Minibinder design against a putative six-bladed beta-propeller-like protein from Sordariomycetidae

Target sequence: MAIPANSALQIGINGIKVFHGYLYWANSFEATIYRLKLDAKGYAAKGAKVEPVAVVDAAFIDDFTIDSTGVIWAATNLDNRVLAIKPFGENVVVEGSLTELTVAGDTAAAFGRLKADKKVLYVSTSGAEGAPVNGTITEGGKVVAIDTSGFKL

Starting binder: GRRTVTFYDAERDVTATLTYDPDEPLSSAIVEATSPALGPLPARVQSSSRRGDRLKYILRFELDGEPDWLIVRHRAQ

All structures and binding effects described here were computed, not measured.

The first candidate made two swaps in the starting binder, Arg50→Lys and Arg51→Lys. Arg50 had hydrogen-bonded through its backbone to the target's Asp57, while Arg51 lay against Ala58 and Ala59 and formed a salt bridge with Asp79, close to the like-charged Arg81. The modelled interaction got weaker, and no reliable pose emerged. Both charges were preserved, so charge alone apparently did not account for what the arginines did.

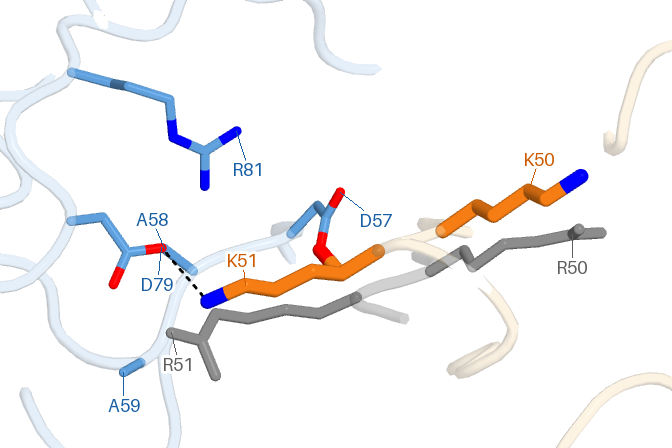
Arg50→Lys and Arg51→Lys near target Asp57, Asp79 and Arg81, with old side chains gray, new ones orange and target residues blue. These views use one predicted model apiece and draw its polar contacts as dashes; the text counts only contacts that most of the models share.

Arg51→Lys was then tried alone, at the binder position that bridged to the target's Asp79. It was predicted to destabilize the complex, again leaving the pose uncertain. Lysine may have paired less well with Asp79 than arginine's broad guanidinium group did, while still carrying a positive charge near Arg81.

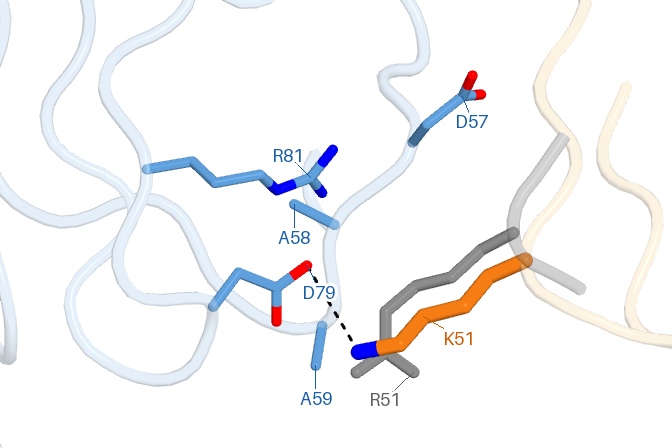
Arg51→Lys beside target Ala58, Ala59, Asp79 and Arg81.

Arg73→Lys changed a binder residue that only grazed the target's Glu30. The modelled interaction stayed about the same, and the swap was not kept. Lys73 made no lasting contact, but there had been little to lose.

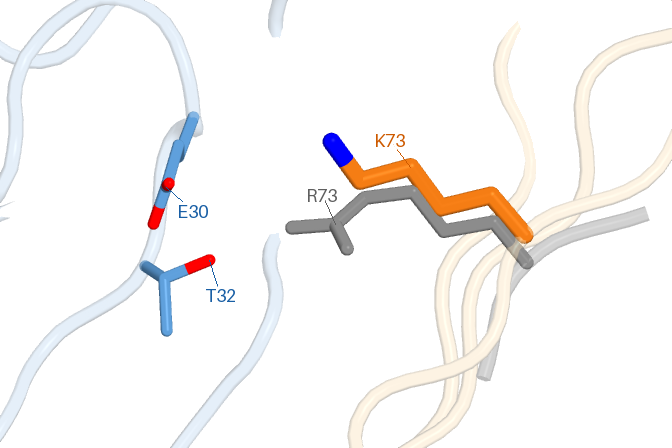
Arg73→Lys near target Glu30 and Thr32.

Binder Lys56, which rested on the target's Val55 and hydrogen-bonded to the backbones of Glu30 and Val56, was the site of Lys56→Asn. This weakened the modelled interaction. Asn56 kept the Val55 contact but made neither hydrogen bond, probably because it was too short. New bonds from binder Arg73 to target Glu30 and Thr32, among other rearrangements, evidently did not compensate.

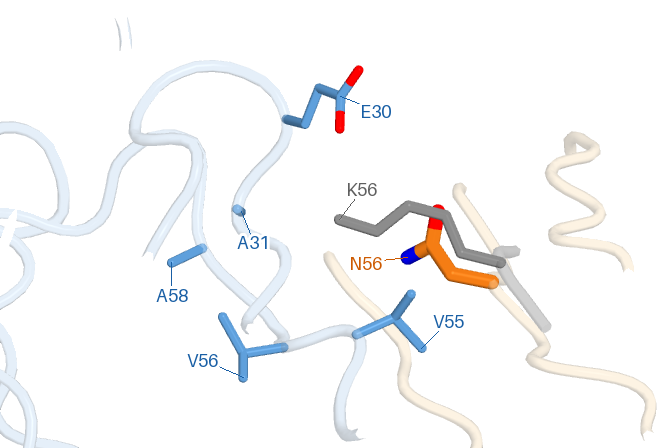
Lys56→Asn with target Glu30, Val55 and Val56.

Ser47→Leu replaced a binder serine that sat against the target's Ala54 and hydrogen-bonded to the backbones of Val55 and Gly89. The swap was predicted to destabilize the complex greatly, and the binder could not be placed reliably. Leucine was probably too bulky for a position so near the target's main chain.

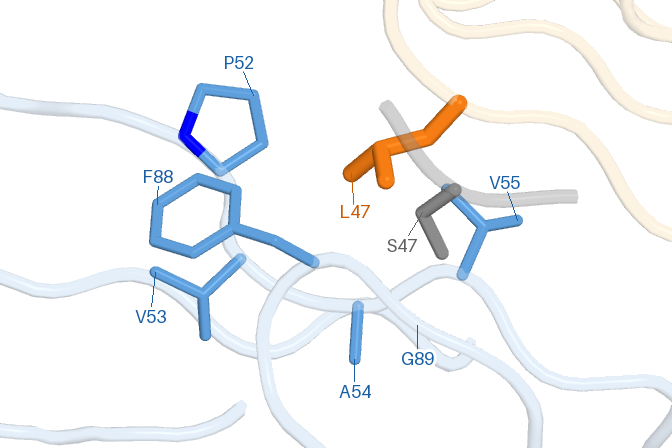
Ser47→Leu among target Ala54, Val55, Phe88 and Gly89.

In Ser49→Thr, the original binder residue lay along the target's Val55, Val56 and Asp57 and hydrogen-bonded to the Val56 backbone. The modelled interaction became weaker, with no dependable pose. Threonine retains the hydroxyl, so its extra methyl group may have crowded this close approach.

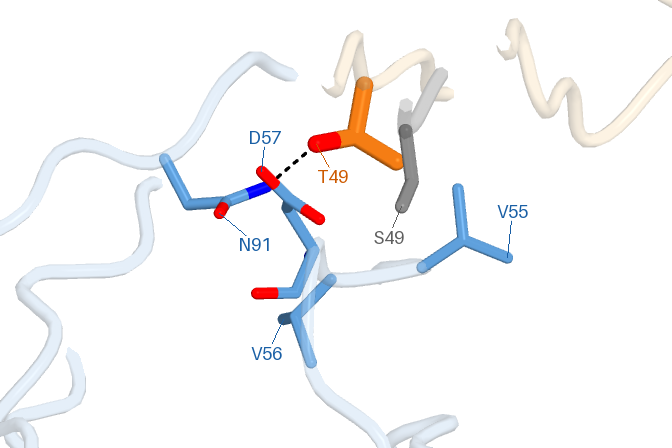
Ser49→Thr next to target Val55, Val56 and Asp57.

The next candidate combined Ser49→Gly, at that same serine, with Ile58→Arg. Binder Ile58 had covered the target's Pro52, Val53, Ala54 and Val55. The result was a much weaker modelled interaction and an unresolved pose. Placing a charge on this nonpolar stretch was plausibly costly, as was removing the serine hydroxyl, but the two effects could not be separated.

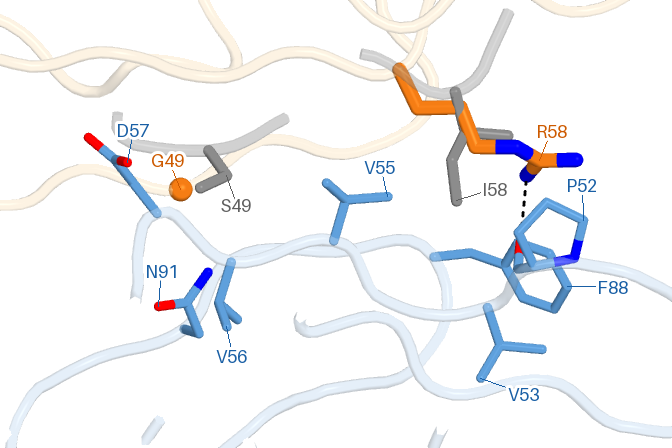
Ser49→Gly and Ile58→Arg along target Pro52, Val53, Val55, Val56 and Asp57.

Ser47→Ala was paired with Arg51→Asn. In the binder, Ser47 had bonded to the backbones of target Val55 and Gly89, and Arg51 had bridged to Asp79 near Arg81. The pair was predicted to stabilize the complex greatly, and this candidate became the current lead. Ala47 nestled against target Phe88, and Asn51 touched and hydrogen-bonded to Asp57. Binder Leu26, Gln46 and Ser48 gained hydrogen bonds to target Glu90, Glu51 and Gly89, respectively, while those from Ser27 to Glu90, Ser49 to Val56 and Arg50 to Asp57 disappeared. A small nonpolar group probably suited the phenylalanine ring, and a neutral amide would avoid repulsion from Arg81, though neither swap was tested alone.

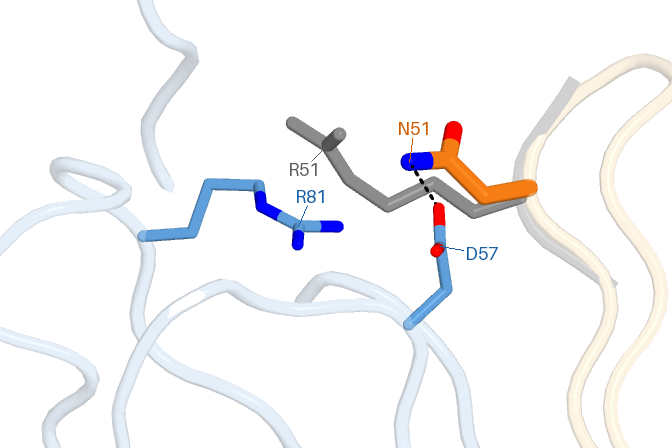
Arg51→Asn near target Asp57 and Arg81, with the old binder laid onto the new pose.

On this new lead, Pro25→Ile and Ile58→Leu were made together. Binder Pro25 had only brushed the target's Glu90, whereas Ile58 spanned Pro52 through Val55. The modelled interaction got much weaker, and no trustworthy pose was found. Leucine's different branching may have fitted the patch poorly, or losing proline may have loosened the binder's loop.

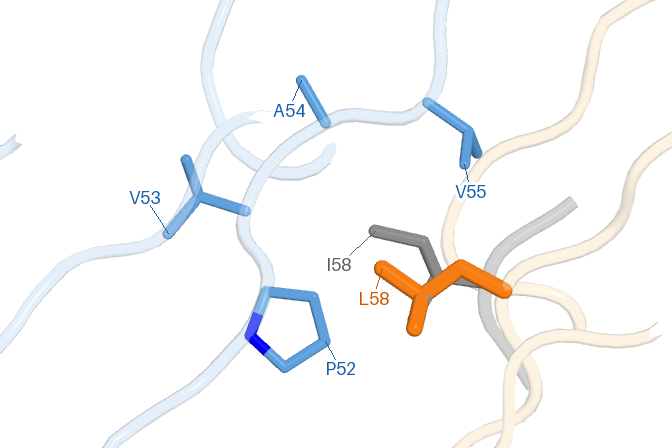
Ile58→Leu over target Pro52, Val53, Ala54 and Val55.

Ser48→Thr altered a binder residue joined to the target's Gly89 by a backbone-to-backbone hydrogen bond. Predicted stability was essentially unchanged, so the current lead stood. Thr48 kept that bond and added one from its backbone to target Asn91, while two hydrogen bonds were lost elsewhere. A contact made through the main chain probably depended little on the side chain.

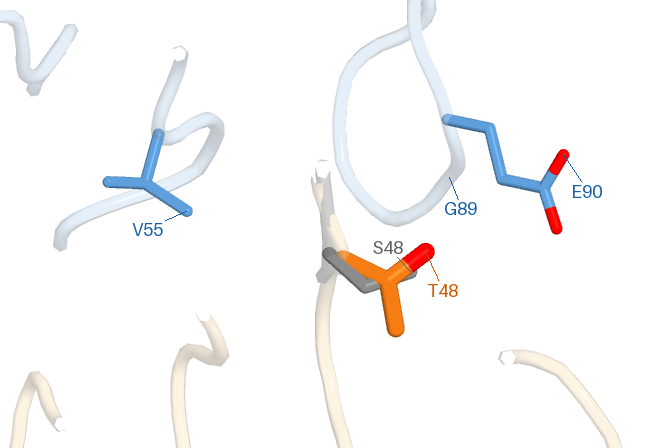
Ser48→Thr beside target Val55, Gly89 and Glu90.

Another candidate carried Tyr57→Trp and Glu66→Leu. Binder Tyr57 had made marginal contact with the target's Val55, and Glu66 had formed a salt bridge with Lys49. A large destabilization of the complex was predicted. Neither new residue held a steady contact, the pose shifted, and binder Gln46 lost its bonds to target Glu51 and Pro52. The missing salt bridge was a likely contributor, although the larger tryptophan could also have disturbed the binder's strand.

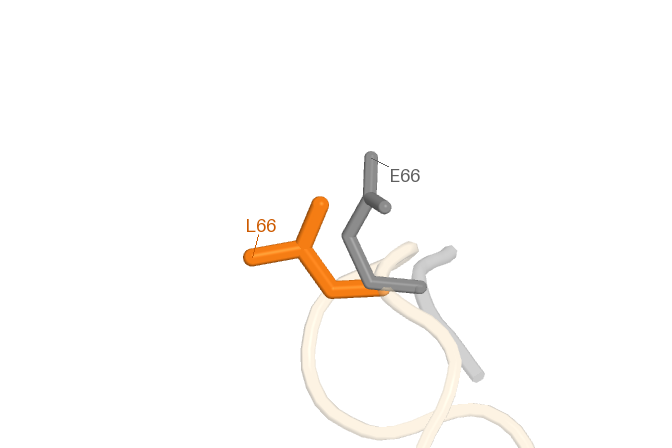
Glu66→Leu with the old binder laid onto the new pose and no target residue close enough to be drawn.

Ala47→Lys came with Ser49→Gly. In the current lead, Ala47 touched the target's Phe88, and Ser49 lay on Val55 and Val56 while hydrogen-bonding to Asn91 and the Asp57 backbone. These swaps made the modelled interaction far weaker and left the pose in doubt. Like leucine earlier, lysine may have been too large for position 47, but glycine also removed the hydroxyl at 49.

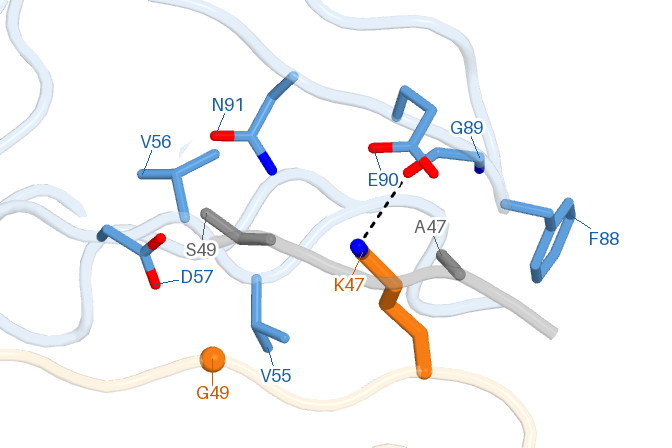
Ala47→Lys and Ser49→Gly near target Val55, Asp57, Phe88 and Asn91.

Gln46→Asn and Glu66→Ser shortened two binder side chains. Gln46 had leaned on the target's Phe88 and hydrogen-bonded to Glu51 and the Pro52 backbone, and Glu66 had paired with Lys49. Together they were predicted to destabilize the complex severely. Asn46 retained the Pro52 and Phe88 contacts but no longer bonded to Glu51, and Ser66 scarcely reached Lys49. Lost reach, lost charge or both may have been responsible.

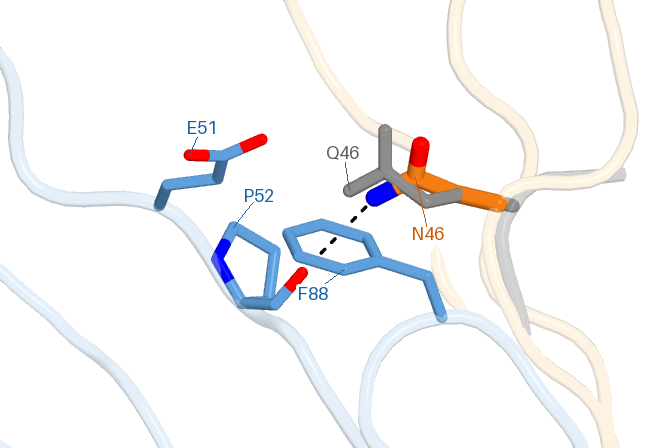
Gln46→Asn with target Glu51, Pro52 and Phe88.

Gln77→Arg changed the binder's C-terminal residue, which had no persistent contact with the target. There was no appreciable change in the modelled interaction, and the swap was dropped. Arg77 likewise stayed clear of the interface.

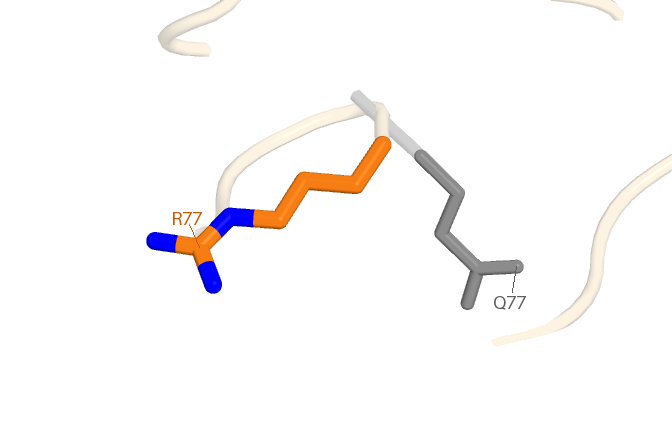
Gln77→Arg, with no target residue close enough to be drawn.

Leu26→Tyr fell in a binder loop, where the leucine's backbone hydrogen-bonded to the target's Glu90. The complex was predicted to be about as stable as before, and Leu26 was retained. Tyr26 lay against target Gly89 and Glu90 and bonded to the Phe88 backbone. These gains may have been offset by the loss of the original bond and of binder Lys56's bond to target Glu30.

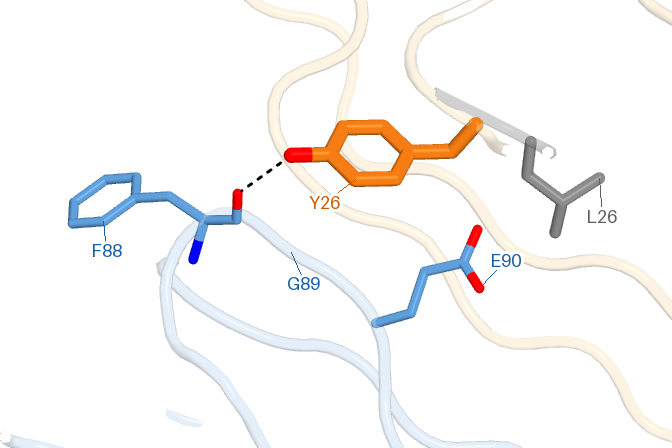
Leu26→Tyr beside target Phe88, Gly89 and Glu90.

Leu26→Arg revisited that contact with the target's Glu90, alongside Pro67→Asp, at a binder proline that rested on target Lys49. The modelled interaction weakened sharply. Arg26 formed salt bridges with target Asp57 and Glu90, but Asp67 hardly met Lys49, and the hydrogen bonds from binder Gln46 and Ser48 were lost. The new charge pairs may have drawn the binder out of its better alignment, or the proline's shape may have been needed.

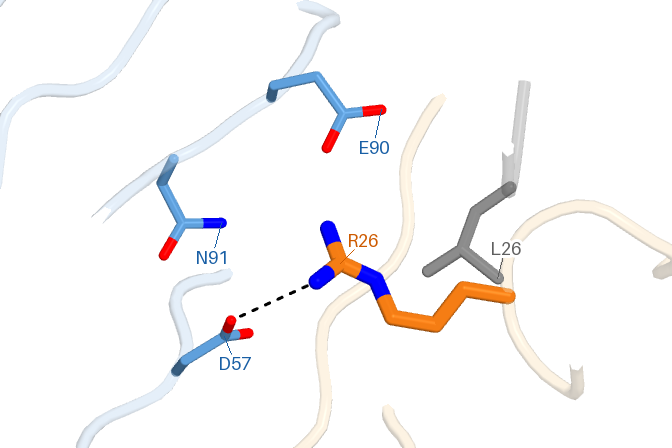
Leu26→Arg near target Asp57, Glu90 and Asn91.

Lys56→Gln returned to the binder lysine that touched the target's Val55 and bonded to the Glu30 and Val56 backbones. The modelled interaction got stronger, and this candidate became the current lead. Gln56 lay against target Val55 and Asp57 and hydrogen-bonded to the Asp57 backbone, a bond that binder Ser49 gave up. Binder Arg73 took over both of the lysine's former hydrogen bonds. Glutamine's extra methylene probably gave it the reach that asparagine had lacked, although asparagine was tested in the starting binder.

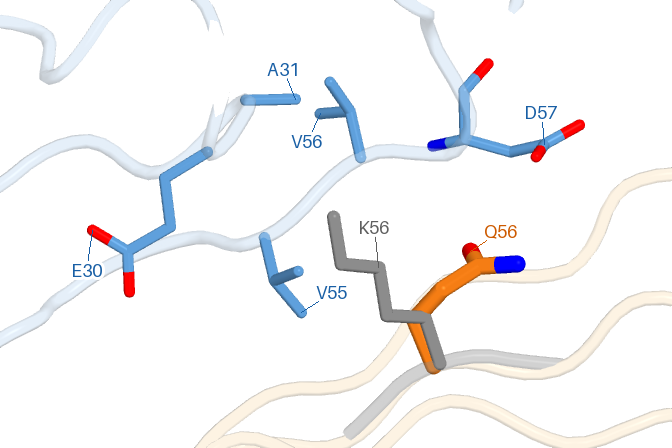
Lys56→Gln among target Glu30, Val55, Val56 and Asp57.

Gln46→Met was combined with Ile71→His. Binder Gln46 had touched the target's Phe88 and bonded to Glu51 and Pro52, while Ile71 sat on Thr32 and Val55. This candidate was predicted to destabilize the complex and was not kept. Met46 held only the Phe88 contact, and His71 touched target Thr32 and Pro52 and hydrogen-bonded to Tyr34. The pose shifted, breaking hydrogen bonds from binder Ser48, Ser49 and Asn51. Methionine could not replace the amide's bonds and histidine no longer covered Val55, so either may have contributed.

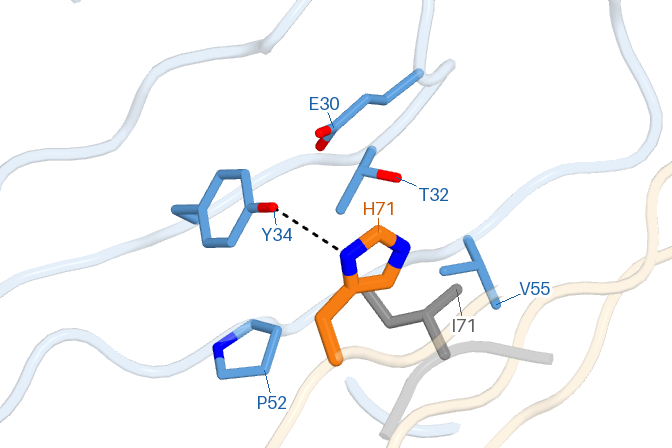
Ile71→His near target Thr32, Tyr34, Pro52 and Val55.

The best design overall carried Ser47→Ala, Arg51→Asn and Lys56→Gln. Its modelled interaction was far stronger than the starting binder's, and its interface was predicted with confidence.

Final binder: GRRTVTFYDAERDVTATLTYDPDEPLSSAIVEATSPALGPLPARVQASSRNGDRLQYILRFELDGEPDWLIVRHRAQ

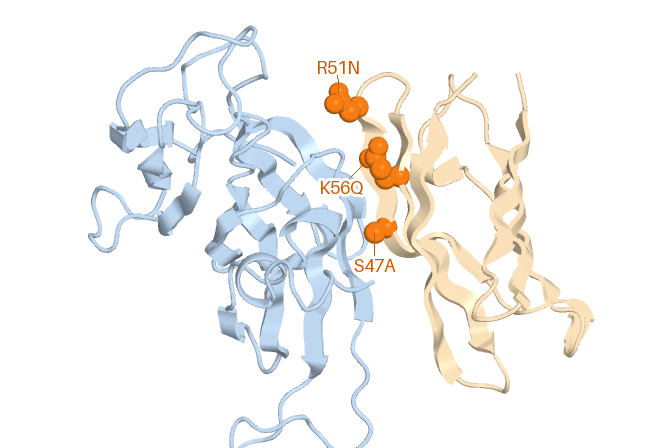
The whole final complex, with the target pale blue, the binder pale orange and the side chains changed by Ser47→Ala, Arg51→Asn and Lys56→Gln as orange spheres.

For this target, the predictions favored binder strands fitted closely over Pro52 through Asp57 and against Phe88 through Asn91. Nonpolar cover came from binder Ile58 on target Pro52 through Val55, Trp69 on Glu51 and Pro52, and Ile71 on Thr32 and Val55. The closest approaches favored small binder residues, with alanine at 47 against target Phe88 and serine at 49 bonding to Asn91. Position 48 bonded to target Gly89 through its backbone and accepted serine or threonine.

Among polar contacts, the predictions favored binder glutamine at 46 for target Glu51 and Pro52, and the amides Asn51 and Gln56 around target Asp57, which also formed a salt bridge with binder Arg54. Binder Arg73 bonded to the target's Glu30 and Val56 backbones, while Glu66 and Pro67 met target Lys49. The predictions argued against bulk at binder position 47, threonine at 49, lysine at 51 and asparagine at 56. Replacing Gln46, Ile58, Glu66, Pro67 or Ile71 also went with weaker predicted binding, though only ever in paired swaps. Added salt bridges did not ensure a predicted gain, and candidates that lost Gln46's bond to target Glu51 consistently fared worse.